Researcher: The binder covers a surface of helices, strands and loops on an SMI1/KNR4 family protein from Chitinophagaceae, where aromatic side chains lie beside acidic ones.

The target is MNNADSLIKELKRFSSRIITFGDPIYDNRIPEFEMRHSLFLPKDYKYIINQTNGFSLMGNTVLGIYKISTIDSLESAYIREHNLVKVPMYKHIVPFSPDGQGNYYCFNTLEHTNGGTSCEIIFWLSNYQYTDEDKPEVVYDTFVDFVNEVFIDWTLEDYDYHGNRKK

The starting design, a 66-residue minibinder, is MEIDAEIFEFLAQFGHFARRQRKRIASGGPFAPEAREQLRAALETYEAYFARRGLLPLFRRFEASQ

Computed backbone of the complex, before any changes:
Amino acid sequence: MNNADSLIKELKRFSSRIITFGDPIYDNRIPEFEMRHSLFLPKDYKYIINQTNGFSLMGNTVLGIYKISTIDSLESAYIREHNLVKVPMYKHIVPFSPDGQGNYYCFNTLEHTNGGTSCEIIFWLSNYQYTDEDKPEVVYDTFVDFVNEVFIDWTLEDYDYHGNRKK
Amino acid sequence: MEIDAEIFEFLAQFGHFARRQRKRIASGGPFAPEAREQLRAALETYEAYFARRGLLPLFRRFEASQ
Repeated sequence: MNNADSLIKELKRFSSRIITFGDPIYDNRIPEFEMRHSLFLPKDYKYIINQTNGFSLMGNTVLGIYKISTIDSLESAYIREHNLVKVPMYKHIVPFSPDGQGNYYCFNTLEHTNGGTSCEIIFWLSNYQYTDEDKPEVVYDTFVDFVNEVFIDWTLEDYDYHGNRKK
Repeated sequence: MEIDAEIFEFLAQFGHFARRQRKRIASGGPFAPEAREQLRAALETYEAYFARRGLLPLFRRFEASQ
């Protein structure tokens, strides 16, 4: 997981004033979640959250397996988005990063990528009724690509590693 | 200008949301109408939030820099 190791190192460059990390995972919560929902999370995501149970950068969050303070867990978001919302997600779509307006970046666990170490990342519009002809938009090939662009690159376009605005 | 950390994070989160939706609109695909509506609704909500707090000029400057 060279790309995942590089990602963790890059995330750690941000000041603790603007990034928060979850604790390492020491139990079986990840495999238990996978078994409970009959799905397989991408290996790059699992590798990262074993070291940090989710993380938040400048208010944007990648969900971990445990709830962190008032932040959802992966499973609480999964249950809500598949059972409690007006337009439920497809079974193999796993929400992992909210956009703050009801939408989610999600794993498409049926579409493996990067030699099987990751999966497609889709963006799920909360009020959109998808069809067989009108499928959720694929936005990245891997979880690591998503975090590198949406968390790291987009932040660094406007802010430095300490959260100082450049413009 | 020094702003509260909560306001700062709220603006940054909105910026990321809006960037994704603007990319979707520019692509002209089947999701562009919903992206326009979500962006319009979010702008209305954010404008009201900042106006109630006397911070609408701050939001306008942030929006213009995007």

How does it sit?

Modeller: Its first helix runs from the target's M58 past W154 to E137, its second meets the loop around L125, and its third touches R165. Every structure and binding outcome here is computed rather than measured.

Researcher: Does the binder mutation Y46H strengthen or weaken the complex?

Modeller: It is predicted to strengthen it, so H46 is carried forward. On the second helix, both tyrosine and histidine only graze the target's Q101, so the contacts don't explain the gain.

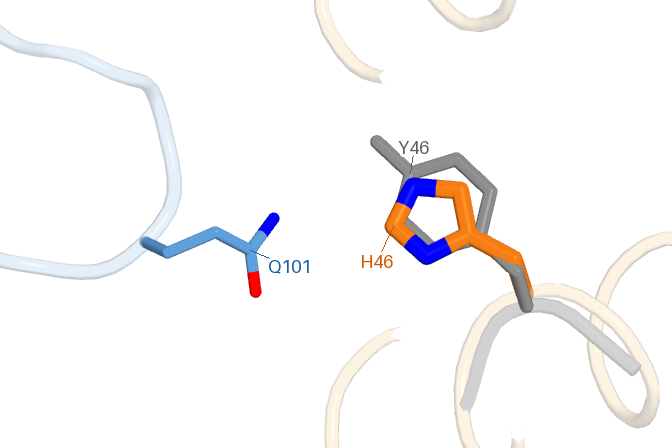
Y46H near the target's Q101, with the old side chain gray, the new one orange and target residues blue. These views use one predicted model apiece and draw its polar contacts as dashes; the description keeps to bonds found in a majority of the models.

Researcher: Is binding impaired by E9M, R19Q and F62M together?

Modeller: No, predicted binding is preserved, though without a gain they aren't kept. M9 holds on to the target's M58 and trades G59 for I18. Q19 still lies against the target's W154 but loses the salt bridges to E157 and D158, while M62 hardly reaches R165. Losses and gains may cancel.

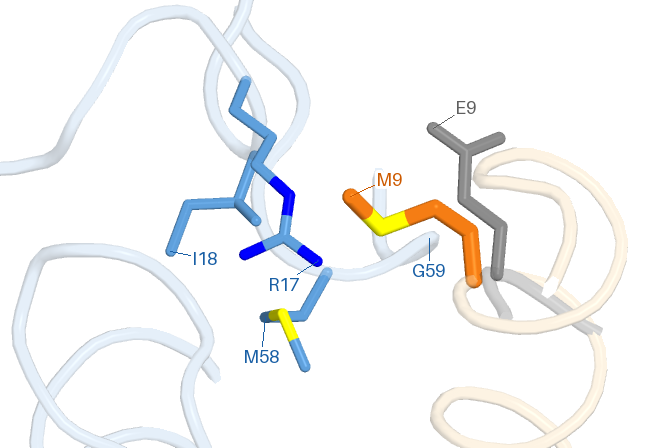
E9M beside the target's I18, M58 and G59.

Researcher: Could you check whether F17M, R19Y and E34R give the target a stronger partner?

Modeller: A far weaker one is predicted, with no reliable placement of the binder. In the best design so far, F17 rests on the target's Q101, R19 pairs with E157 and D158, and E34 lies against L125 and Y128. Any of the three mutations could be responsible.

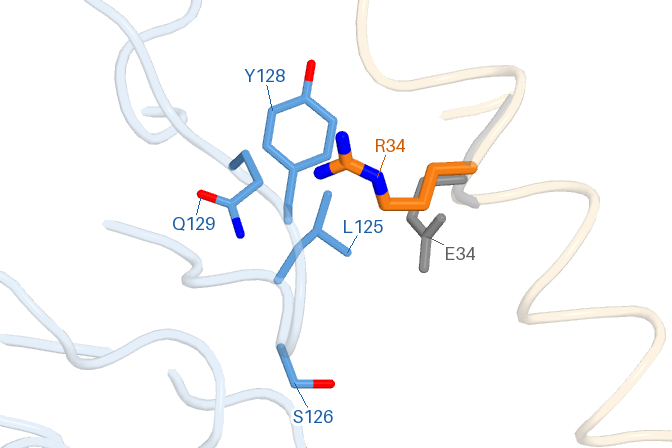
E34R laid onto the earlier design's pose, near the target's L125 and Y128.

Researcher: Is the interaction likely to be reinforced by E34I?

Modeller: No, it is likely left as is, and E34 stays. Isoleucine touches the target's L125 and Y128 just as glutamate does, which suggests this contact needs no charge.

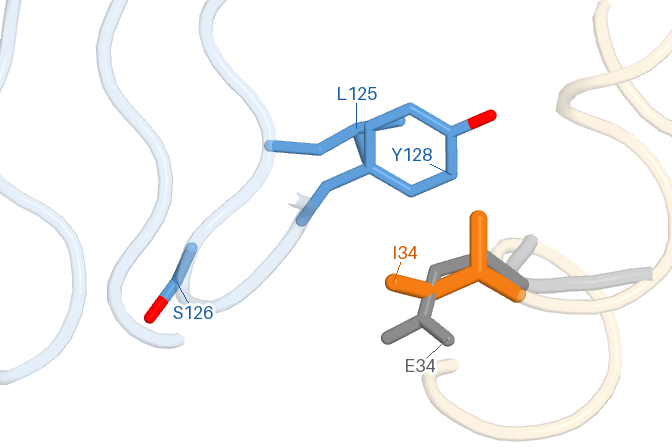
E34I beside the target's L125, S126 and Y128.

Researcher: Do R19F, R20I and H46L give better affinity?

Modeller: No, predicted affinity is far poorer, and the model finds no convincing arrangement. Besides removing R19's salt bridges, this step replaces R20, which hydrogen-bonds to the target's Y105 and Y140 and nestles among F123, V139 and W154. Losing both arginines may be too much, but H46L can't be excluded.

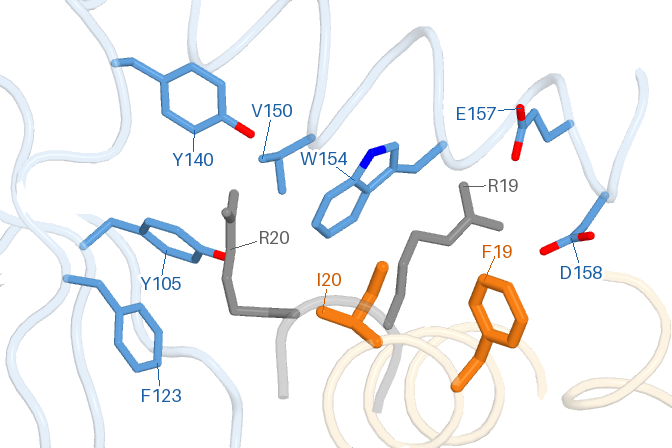
R20I and R19F laid onto the earlier design's pose, near the target's Y105, Y140 and W154.

Researcher: Imagine the best design so far with only R20K. How would its affinity compare?

Modeller: It is predicted to be comparable, so R20 stays. Lysine gives up arginine's hydrogen bonds and aromatic packing but forms a salt bridge with the target's E149, which may compensate.

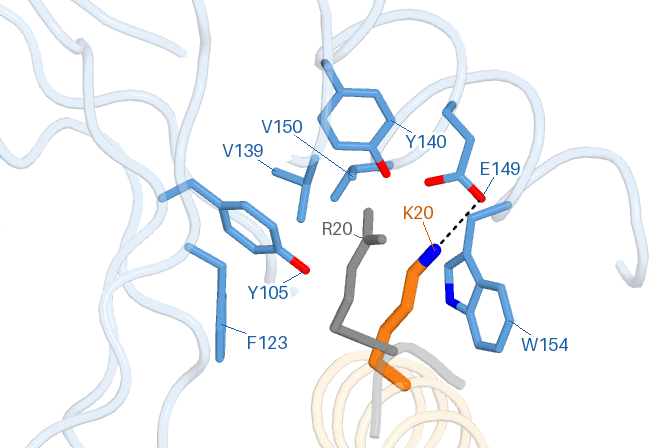
R20K among the target's Y105, Y140, E149 and W154.

Researcher: Does F8G strengthen or weaken the complex?

Modeller: Neither, in the prediction, and it isn't kept. The binder's F8, on the first helix, leans on the target's M58, Y159 and G163, whereas glycine just brushes the first two. The ring apparently contributes little.

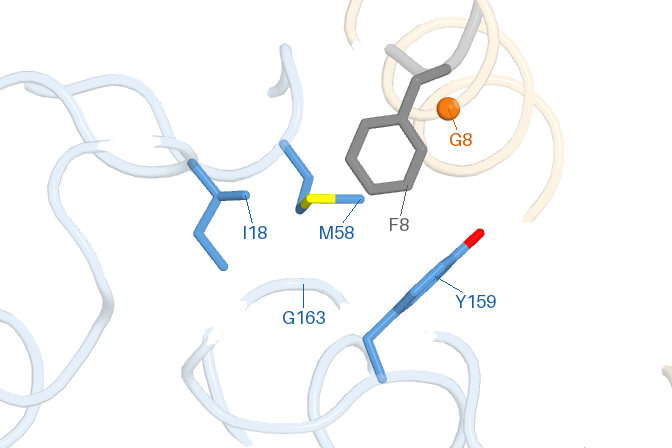
F8G near the target's M58, Y159 and G163.

Researcher: Is binding impaired by R19Y, R20Q and R24K?

Modeller: Yes, severely in the model, which cannot settle on a bound position. Three first-helix arginines go at once, including R24, which meets the target's F123 and pairs with E137. Every collapse so far puts an aromatic ring at binder position 19, which makes it a suspect, but no step isolates it.

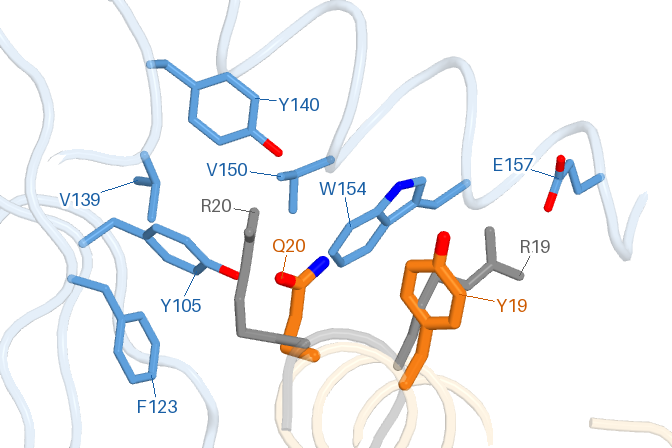
R20Q and R19Y laid onto the earlier design's pose, near the target's Y140, W154 and E157.

Researcher: Does H16Q give the target a stronger partner?

Modeller: No, a weaker one is predicted, so H16 stays. Glutamine still hydrogen-bonds to the target's N60 and touches W154, but it loses histidine's packing on N60 and its hydrogen bond to the V150 backbone. The flexible side chain may fit this spot less snugly.

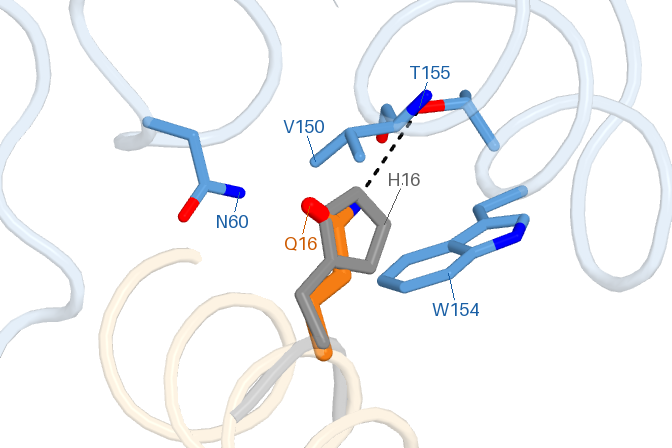
H16Q among the target's N60, V150 and W154.

Researcher: Is the interaction likely to be reinforced by F8E?

Modeller: Yes, likely reinforced, and E8 joins the best design so far. In place of the ring's packing, glutamate forms a salt bridge with the target's R165, and both its side chain and backbone hydrogen-bond to Y159. The binder's F62 and S65 let go of R165. Since glycine here makes no difference, the gain probably comes from the new polar contacts.

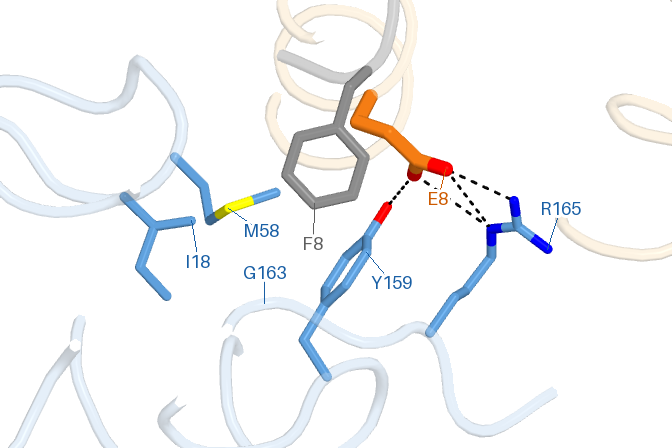
F8E beside the target's M58, Y159 and R165.

Researcher: Do F10I, S27K and E34A give better affinity?

Modeller: Yes, predicted affinity is better, and all three are carried forward. Binder position 10 has no lasting target contact before or after. Neither does S27, but the longer, positive K27 reaches the target's E137. A34 keeps the contact with L125, and its backbone hydrogen-bonds to N127, which the binder's Q38 now engages too. Both the salt bridge and the loop contacts could help, but the credit can't be divided.

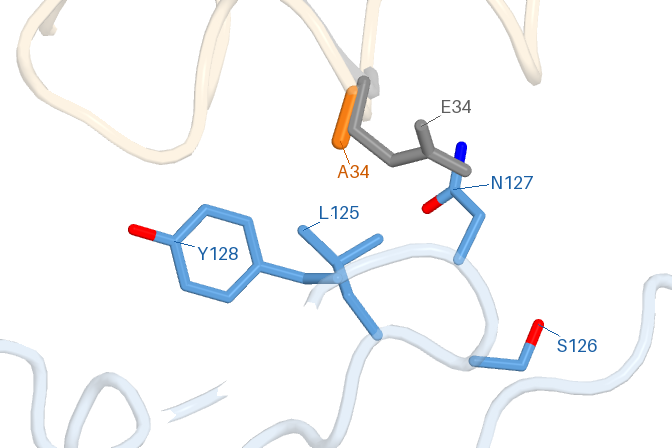
E34A beside the target's L125, N127 and Y128.

Researcher: Imagine adding only A12S. How would affinity compare?

Modeller: Roughly unchanged in the prediction, so A12 stays. Alanine touches the target's M58 and Y159, while serine keeps only M58 and gains no hydrogen bond for its hydroxyl.

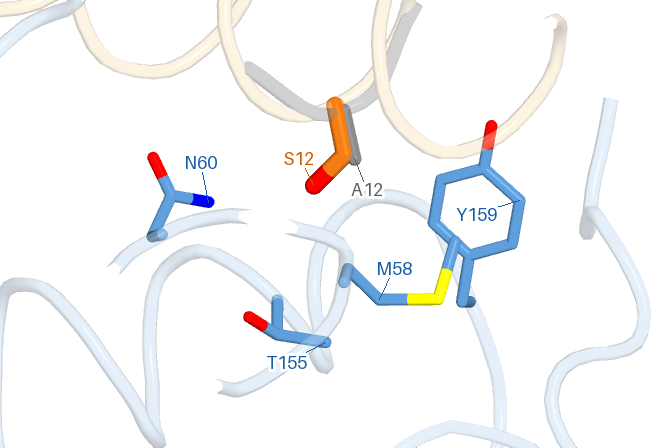
A12S near the target's M58 and Y159.

Researcher: Does H16N strengthen or weaken the complex?

Modeller: The model says neither, and H16 remains. Asparagine loses the target's N60 but hydrogen-bonds to the V150 backbone and stays against W154. Histidine also touches V150 whereas glutamine doesn't, so some contact there may be what matters.

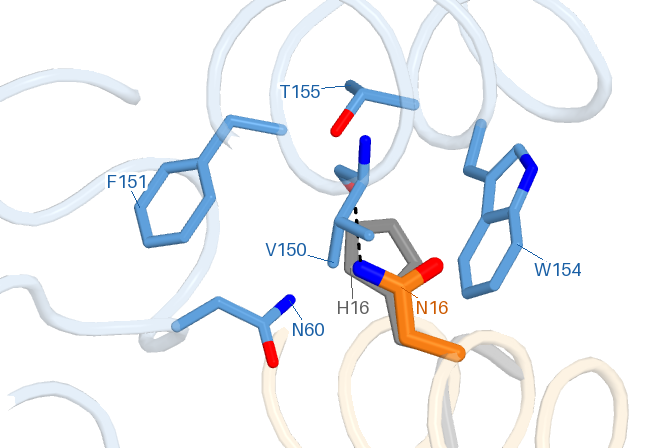
H16N among the target's N60, V150 and W154.

Researcher: Is binding impaired by R20M?

Modeller: No, predicted binding is preserved, though R20 is retained. Methionine fills the same space among the target's Y105, F123, V139, Y140 and W154 without the hydrogen bonds, and the binder's K23 picks up E149. Taken with lysine, this suggests a long, flexible side chain can serve through either packing or charge.

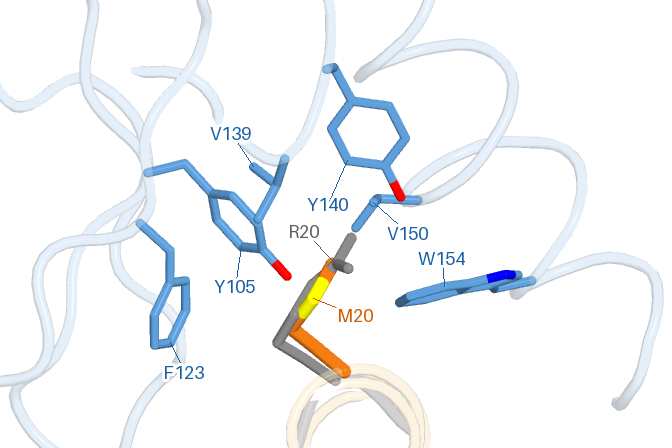
R20M among the target's Y105, F123, Y140 and W154.

Researcher: Does K23R give the target a stronger partner?

Modeller: No, an equivalent one is predicted, so K23 stays. Both lie against the target's W154, and arginine adds a salt bridge to E149. Competition from water may limit what that pair is worth.

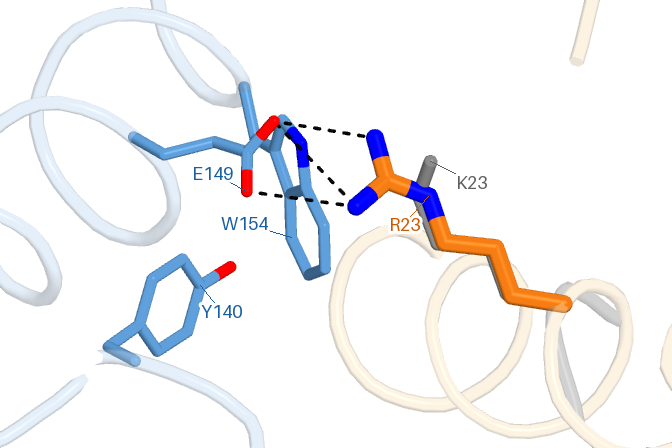
K23R near the target's E149 and W154.

Researcher: Is the interaction likely to be reinforced by F31Y?

Modeller: No, it is likely left as is, and F31 stays. Either ring, on the second helix, sits against the target's Y128, Y130 and E137. Tyrosine's extra hydrogen bond to the K135 backbone brings no evident benefit.

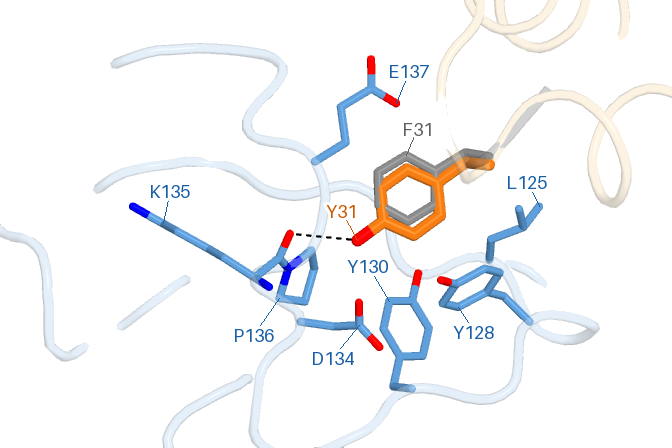
F31Y beside the target's Y128, Y130, K135 and E137.

Researcher: Which design is best overall?

Modeller: The one carrying F8E, F10I, S27K, E34A and Y46H. It is predicted to bind far better than the start, with a confidently modelled interface.

Its sequence is MEIDAEIEEILAQFGHFARRQRKRIAKGGPFAPAAREQLRAALETHEAYFARRGLLPLFRRFEASQ

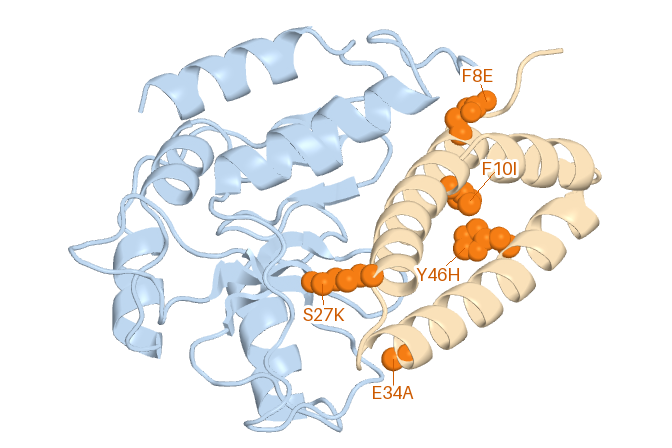
The final complex, with the target pale blue, the binder pale orange and side chains that differ from the start as orange spheres.

Researcher: What does this target want from a binder?

Modeller: The predictions favor a first helix with glutamate at position 8, facing the target's Y159 and R165, and histidine or asparagine at 16, reaching V150. Further along, long and mostly positive side chains at 19, 20, 23 and 24 cover the aromatic patch around W154 and meet its acidic rim. On the second helix, an aromatic ring at 31 suits the target's Y128 and Y130, and histidine is favored over tyrosine at 46 for unclear reasons. Lysine at 27 and alanine at 34 are supported only as a set with isoleucine at 10.

The predictions argue against glutamine at 16, against replacing several of the arginines together and, less certainly, against an aromatic ring at 19. They also show that an extra hydrogen bond or salt bridge need not improve a design.